# Editing a nanobody against a cellobiose-specific PTS IIA component

The surface this nanobody covers is a helical face of the cellobiose-specific PTS system IIA component from Malacoplasma iowae. All structures and outcomes here are computed predictions, and none has been measured.

Target sequence: MSFTYEKLAEVAFQIITFTGEAKSFAMLAIYAAKDKKFEEAKENIKKANENINKASEQHFDLIQKEASGETINVPLILMHAEDQLLSTQTLILMAEEMIDLHKKLAEK

Starting nanobody: EVQLVESGGGLVQAGGSLRLSCAASGSISSILFEGWYRQAPGKQRVVVASISSGGGTFYSNSVKGRFTISRDNAKNTVYLQMNSLKPEDTAVYYCWLYNYLGFAYWGQGTQVTVSS

Co-folded model of the target and the binder:
């Protein structure tokens, strides 16, 4: 795989496509939990994680190539994509905590 | 919430041109990127072109020199001018908006078919 700026920018745009979808599913999970729709909340977390997995695959491919000796000159858009990958995983973890909180609030 | 509506797709012969439009409405604040992705049958959705809030553009290598992305801020509309179309450009084209919080929004897609 060539590591031109254009190729790295393409990877970055693919990553933020998946992290953007995952953020949406994480928020939908919280909203479902607020409405006491806990199975729907769980399903939305599953979808958020599926999208994070797709984003992570793109990231992992770059790491493997760098470890094999290729030099990667990281453009700013790829740095953005990497911070979105981490921040979205954090959002998913917080959404899971919010779901648990709402379950406890629904108990007597 | 943000809604994106694409228009301008259709059937065109190779070498021809099409202009796609994407009108955005709703809570359109803090935009970082707007752009176009496409999905050919059996393939994943891939970036075609994007434009940043500051006017910077990106084009995938497959369309560079043939496609031009532009934005009309007054109309909240993004355009994709597609020239010198090839059969391999055949796909569903999706408008895409990405905000500073990292949320992504999609249009419904518009079919572009390029016959040889």
């Amino acid at each position: 795989m060539s590591f031109t700026y254009e190729k790295l920018a393409e990877v970055a745009f693919q990553i933020i496509t998946f992290t953007g979808e995952a953020k949406s599913f994480a928020m939908l999970a919280i909203y479902a939990a607020k409405d006491k729709k806990f199975e729907e909340a769980k399903e939305n977390i599953k979808k958020a994680n599926e999208n994070i997995n797709k984003a992570s695959e793109q990231h992992f491919d770059l790491i493997q190539k760098e470890a094999s000796g290729e030099t990667i000159n990281v453009p700013l858009i790829l740095m953005h994509a990497e911070d979105q990958l981490l921040s979205t995983q954090t959002l998913i973890l917080m959404a899971e905590e919010m779901i648990d909180l709402h379950k406890k609030l629904a108990e007597k | 919430e943000v809604q994106l509506v694409e228009s301008g797709g259709g059937l065109v012969q190779a070498g021809g041109s099409l202009r796609l439009s994407c009108a955005a409405s709703g809570s359109i604040s803090s935009i970082l990127f707007e752009g176009w992705y496409r999905q050919a049958p059996g393939k994943q959705r891939v970036v075609v072109a994007s434009i940043s809030s500051g006017g910077g553009t990106f084009y995938s290598n497959s369309v560079k020199g043939r496609f031009t992305i532009s934005r009309d801020n007054a109309k909240n509309t993004v355009y994709l001018q597609m020239n010198s179309l090839k059969p391999e450009d055949t796909a569903v084209y999706y408008c895409w908006l990405y905000n500073y919080l990292g949320f992504a929004y999609w249009g419904q897609g518009t079919q572009v078919t390029v016959s040889s």

The face has a hydrophobic patch (F13, I16, I77), with acidic E6 and E10 to one side and T17, G20, E21, K23, S24 and M27 to the other. Numbering is sequential along each chain, with no antibody scheme applied. From here on, residues are the nanobody's unless marked as the target's. Each step edits the template, meaning the best design so far.

## Step 1: L101M/A104L

In CDR3, L101 hydrogen-bonds through its backbone to target K23, and A104 rests on target G20. According to the structural model, the pair decreases binding, so the template stays.

M101 keeps the backbone bond and L104 additionally reaches target T17. However, F33 leaves target I16, and R45 and V47 lose their backbone bonds to target Q14. The bulkier leucine may shift how the nanobody sits.

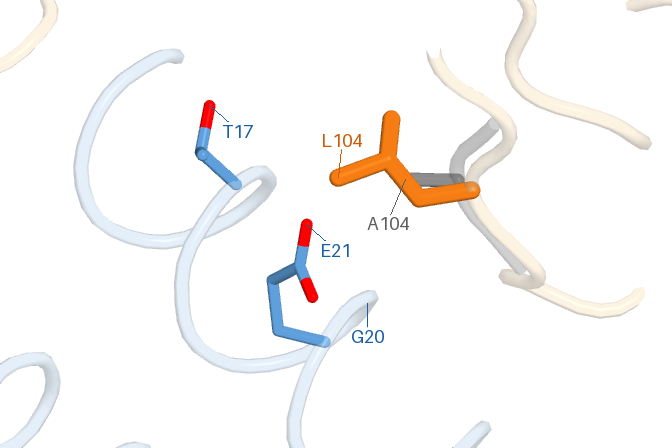
A104L beside target T17, G20 and E21, with the old side chain in gray, the new one in orange and the target in blue. Throughout, dashed lines are the polar contacts of just the one model drawn; the text counts only contacts that most of the models share.

## Step 2: E34I/A104N

E34 in CDR1 has no stable target contact, while A104 sits against target G20. This binder is predicted to be tighter and becomes the template.

I34 also makes no lasting contact. N104 packs on target T17 and G20 and hydrogen-bonds to the target's T17 backbone and E21, while W96 gains contact with target T17. A compact amide plausibly suits this polar spot, although I34 could contribute indirectly.

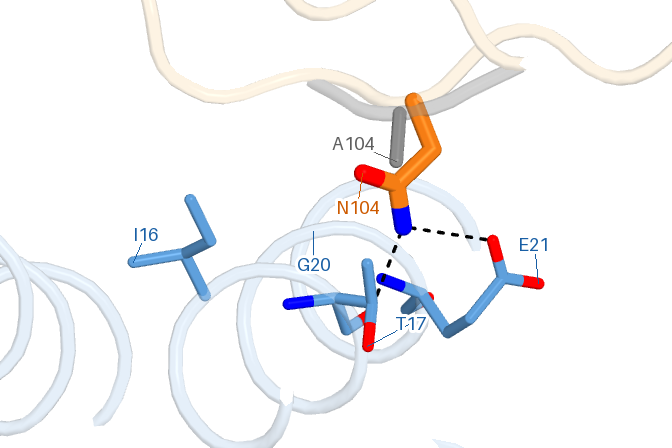
A104N with target I16, T17, G20 and E21.

## Step 3: L32N/S53G/Y98N

L32 (CDR1) and S53 (CDR2) have no steady partners. Y98 (CDR3) lies against target I16 and H80 and hydrogen-bonds to the histidine. The computed call on binding is favorable, and all three edits carry forward.

N32 only grazes target H80, N98 only grazes target I16, and G53 stays unengaged. Y37 gains a hydrogen bond to target T17 and N61 meets target E6, while V46 and V47 lose target Q14 and F58 loses target E6. These trades don't clearly explain the gain, but the tyrosine appears dispensable.

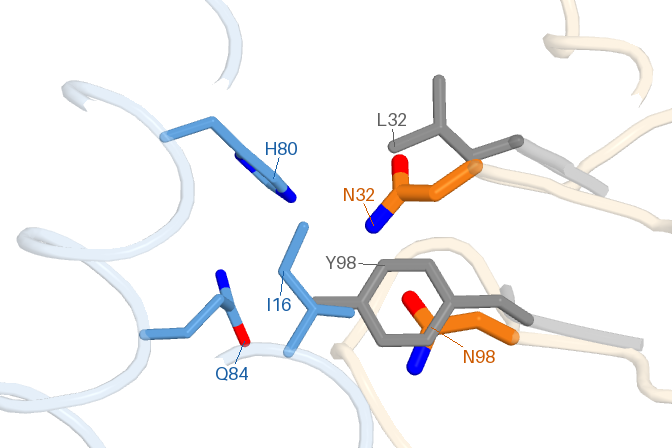
Y98N and L32N with target I16, H80 and Q84.

## Step 4: F58H/F103L

F58 in CDR2 covers target A9, E10 and F13, and F103 in CDR3 spans target K23, S24 and M27. The thing to know is that this pair weakens the predicted interaction, so it is dropped.

H58 retains only target F13, and L103 only target K23. N104 gains a backbone bond to target S24, but N61 loses one to target E10. Neither replacement seems to cover the helix as a phenyl ring does.

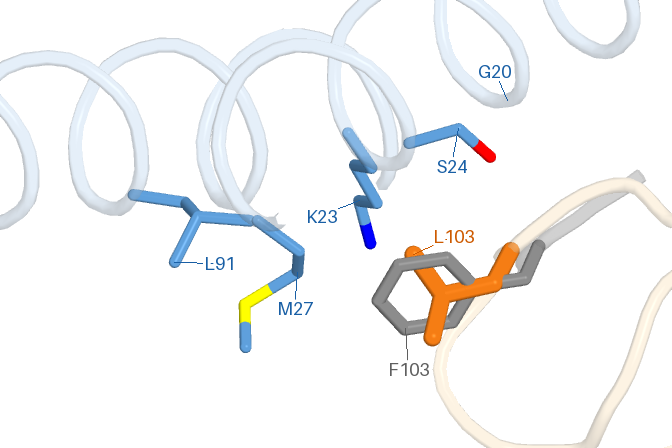
F103L with target G20, K23, S24, M27 and L91.

## Step 5: F33L/L101D

F33 in CDR1 sits on target F13, I16 and I77, and L101 has its backbone bond to target K23. The model flags a possible affinity loss, and the template stands.

L33 reaches only target F13. D101 loses the bond and merely brushes target K23 and Q84, with no salt bridge. N98 settles onto target I16, but Y37's packing on target T17 and N61's bond to target E10 go. Thinner hydrophobic coverage and the lost bonds may both matter.

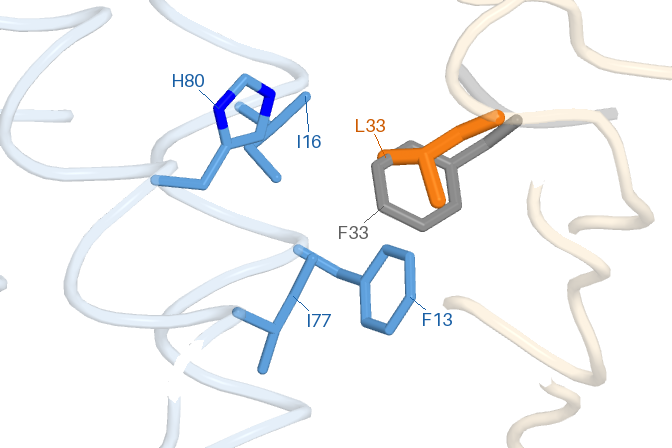
F33L with target F13, I16, I77 and H80.

## Step 6: F33W/G102R

F33 covers the hydrophobic patch, while G102 in CDR3 skims target G20, K23 and Q84. Carrying these edits, the binder is predicted to be much weaker, and neither is kept.

W33 holds target F13 and I77 but misses I16. R102 packs on target K23, H80 and Q84, putting positive charge beside a lysine. The indole may fit poorly, or the loop may need glycine's flexibility.

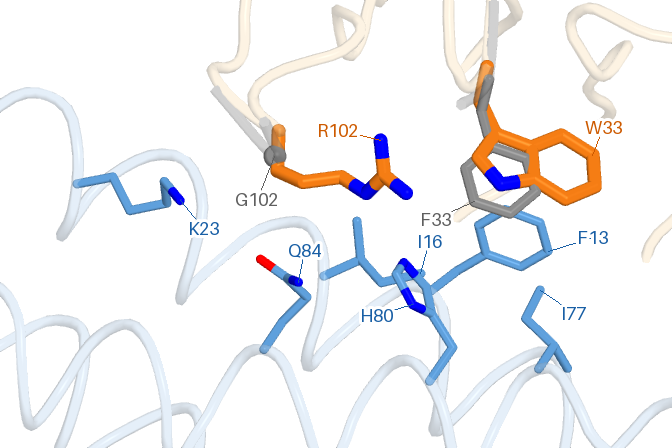
F33W and G102R with target F13, I16, K23, I77, H80 and Q84.

## Step 7: W96S/N98I

W96 in CDR3 lies on target F13 and I16, and N98 lightly touches target I16. According to the model, binding decreases sharply, so the template stays.

I98 packs on target I16, but S96 has no steady contact. F33 also loses target I16, Y37 its bond to the target F13 backbone, and N104 its bond to target E21. Removing the indole probably leaves a cavity that unsettles its neighbors.

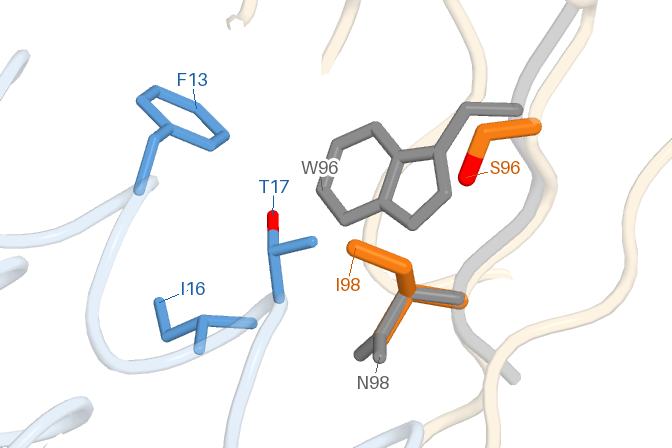
W96S and N98I with target F13, I16 and T17.

## Step 8: F58L/Y59F/F103M

F58 covers target A9, E10 and F13, its neighbor Y59 grazes target E6, and F103 spans target K23, S24 and M27. The predicted result is a far looser binder, which is set aside.

L58 keeps only target F13, M103 keeps only target M27, and F59 has no stable contact. N61's bond to target E10 disappears. Hydrophobicity alone seems insufficient to replace the flat rings.

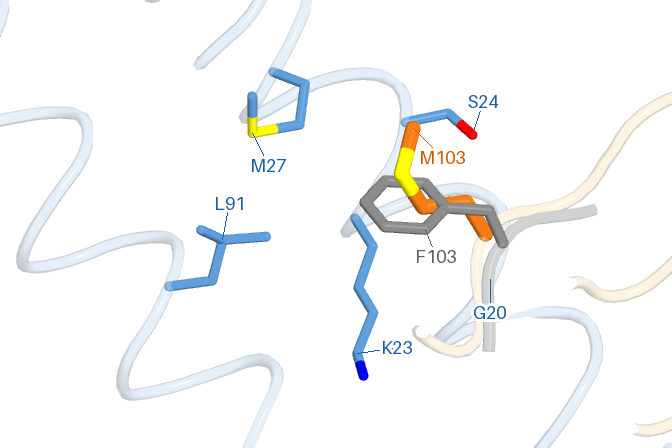
F103M with target G20, K23, S24, M27 and L91.

## Step 9: F58Y/L101I/F103L

F58 and F103 lie on the helix at either end of the site, and L101's backbone binds target K23. The computed call on binding is unfavorable, leaving the template unchanged.

I101 preserves the backbone bond. Y58 keeps target A9 and F13 but loses E10, as does N61, and L103 again holds only target K23. Reduced packing is a likely cause, though the hydroxyl's effect can't be separated from the leucine's.

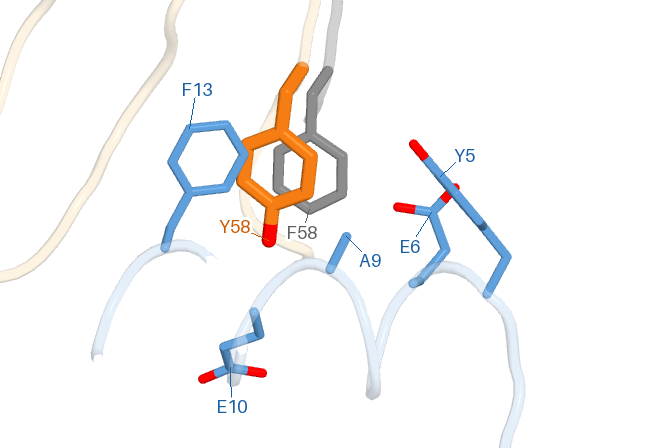
F58Y with target Y5, E6, A9, E10 and F13.

## Step 10: N32L/N98Y/N104A

These edits restore starting residues. N32 grazes target H80, N98 grazes target I16, and N104 rests on target G20 while bonding to target T17 and E21. Together they greatly weaken the predicted interaction and are discarded.

L32 still only grazes target H80, and Y98 recovers its original contacts. A104 keeps target G20 but cannot make the amide's hydrogen bonds, which the returning tyrosine apparently fails to offset.

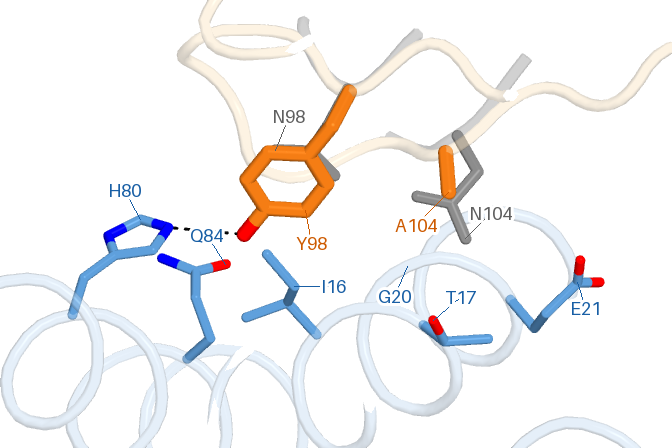
N104A and N98Y with target I16, T17, G20, E21, H80 and Q84.

## Step 11: N32L/F33N/N104G

N32 is near target H80, F33 covers target F13, I16 and I77, and N104 bonds to target T17 and E21. The model flags a large affinity loss, so nothing carries forward.

L32 packs on target H80, N33 disengages, and G104 offers just a backbone bond to target S24. F103 trades target S24 for L91, and N61 loses target E10. Giving up both the ring and the amide probably outweighs the additions.

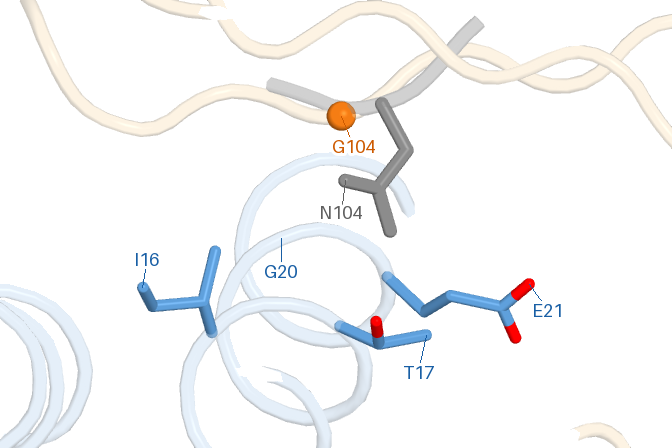
N104G with target I16, T17, G20 and E21.

## Step 12: F33V/N104S

F33 supplies packing on the hydrophobic patch, and N104 supplies bonds to target T17 and E21. With these edits the binder is expected to be far weaker, and the template remains.

The model cannot place this nanobody reliably, so there are no contacts to read. Both replacements may be too short to reach the old partners.

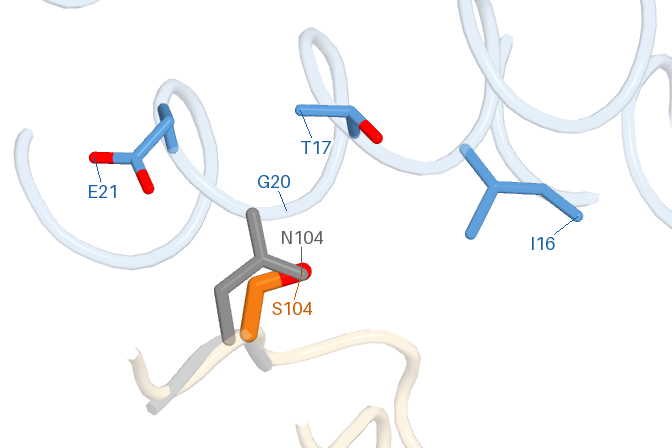
N104S with target I16, T17, G20 and E21.

## Step 13: G54D/T57I/Y100R

G54 and T57 in CDR2 and Y100 in CDR3 all lack steady target contacts. According to the model, these edits increase binding, and this design becomes the template.

The new residues don't engage the target either, though F58 now reaches target Y5. An effect on loop shape or overall electrostatics is possible, but the contacts don't establish a cause.

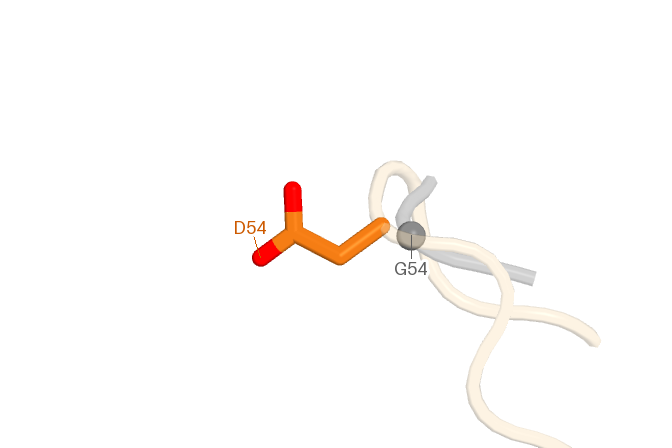
G54D, with no target residue close enough to be drawn.

## Step 14: N32S/W96Q

N32 brushes target H80, and W96 packs against target F13 and I16. The prediction is a looser binder, so the pair is dropped.

S32 behaves much like N32, while Q96 makes no stable contact. Y37 loses its bond to the target F13 backbone, as in step 7, and F58 leaves target Y5. A polar side chain seems a poor substitute on this hydrophobic surface.

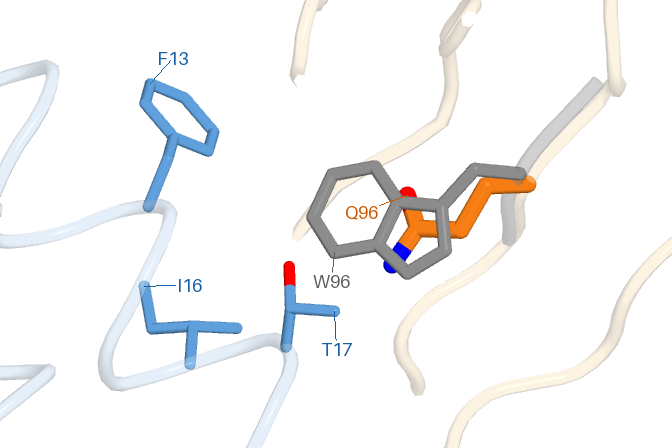
W96Q with target F13, I16 and T17.

## Step 15: F33L/F103N/N104D

F33 covers the hydrophobic patch, F103 spans target K23, S24 and M27, and N104 bonds to target T17 and E21. The computed call is strongly unfavorable, and the template holds.

No trustworthy bound arrangement emerges. Besides the loss of both rings, aspartate lacks the amide's hydrogen-bond donor and could repel target E21.

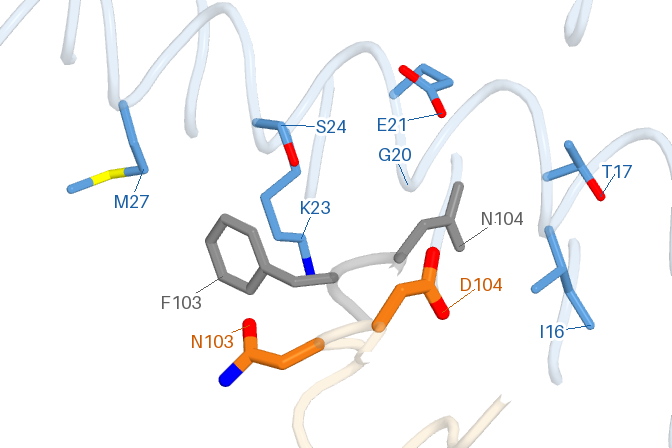
N104D and F103N with target I16, T17, G20, E21, K23, S24 and M27.

## Step 16: W96N/F103H/N104Y

W96 packs on target F13 and I16, F103 on target K23, S24 and M27, and N104 on target G20 between its hydrogen-bond partners. This combination severely weakens the predicted interaction and is not kept.

Again the model finds no dependable placement. Hydrophobic packing is probably lost, and tyrosine may be too large for the space over target G20.

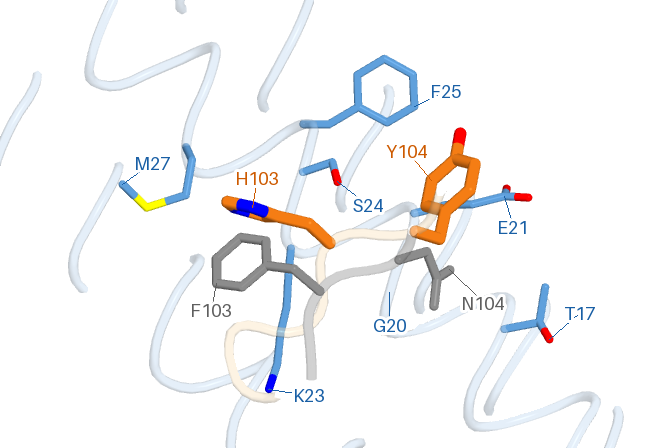
N104Y and F103H with target T17, G20, E21, K23, S24, F25 and M27.

## What this target wants

The best design comes from step 13 and carries L32N/E34I/S53G/G54D/T57I/Y98N/Y100R/A104N. It is predicted to bind far better than the start, with a confidently modelled interface.

Final nanobody: EVQLVESGGGLVQAGGSLRLSCAASGSISSINFIGWYRQAPGKQRVVVASISGDGGIFYSNSVKGRFTISRDNAKNTVYLQMNSLKPEDTAVYYCWLNNRLGFNYWGQGTQVTVSS

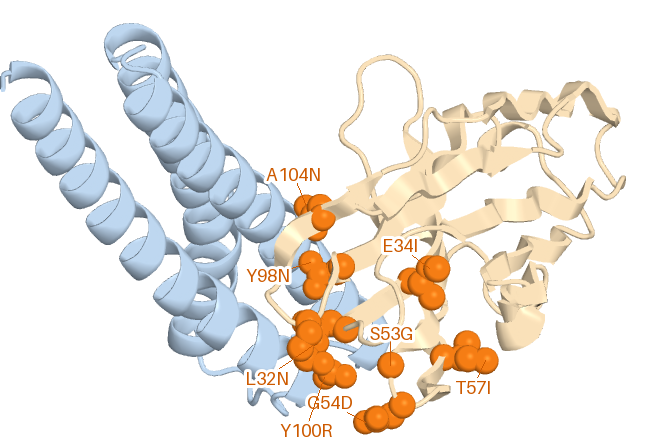
The whole final complex, with the target in pale blue, the nanobody in pale orange and the side chains that differ from the start as orange spheres.

The predictions favor aromatic coverage along the helix: F33 and W96 on target F13 and I16, F58 from target Y5 to F13, and F103 across target K23, S24 and M27. At 104 they favor asparagine, which fits over target G20 and bonds to target T17 and E21. Every step changes several residues, so these preferences are inferences.

The framework also carries the modelled interface. Y37 bonds to target F13 and T17, W106 to target E21 and N61 to target E10, while K64 forms a salt bridge with target E6. In CDR3, the backbone bond from 101 to target K23 survives with leucine, methionine or isoleucine, but not in the aspartate variant.

The predictions argue against shrinking those key aromatics or making them polar, and even the tryptophan at 33 and tyrosine at 58 appear only in designs that fare worse. They also discourage arginine at 102 and acidic, bulky or very small residues at 104. The room for change appears to lie at 98 and at loop positions with little direct target contact.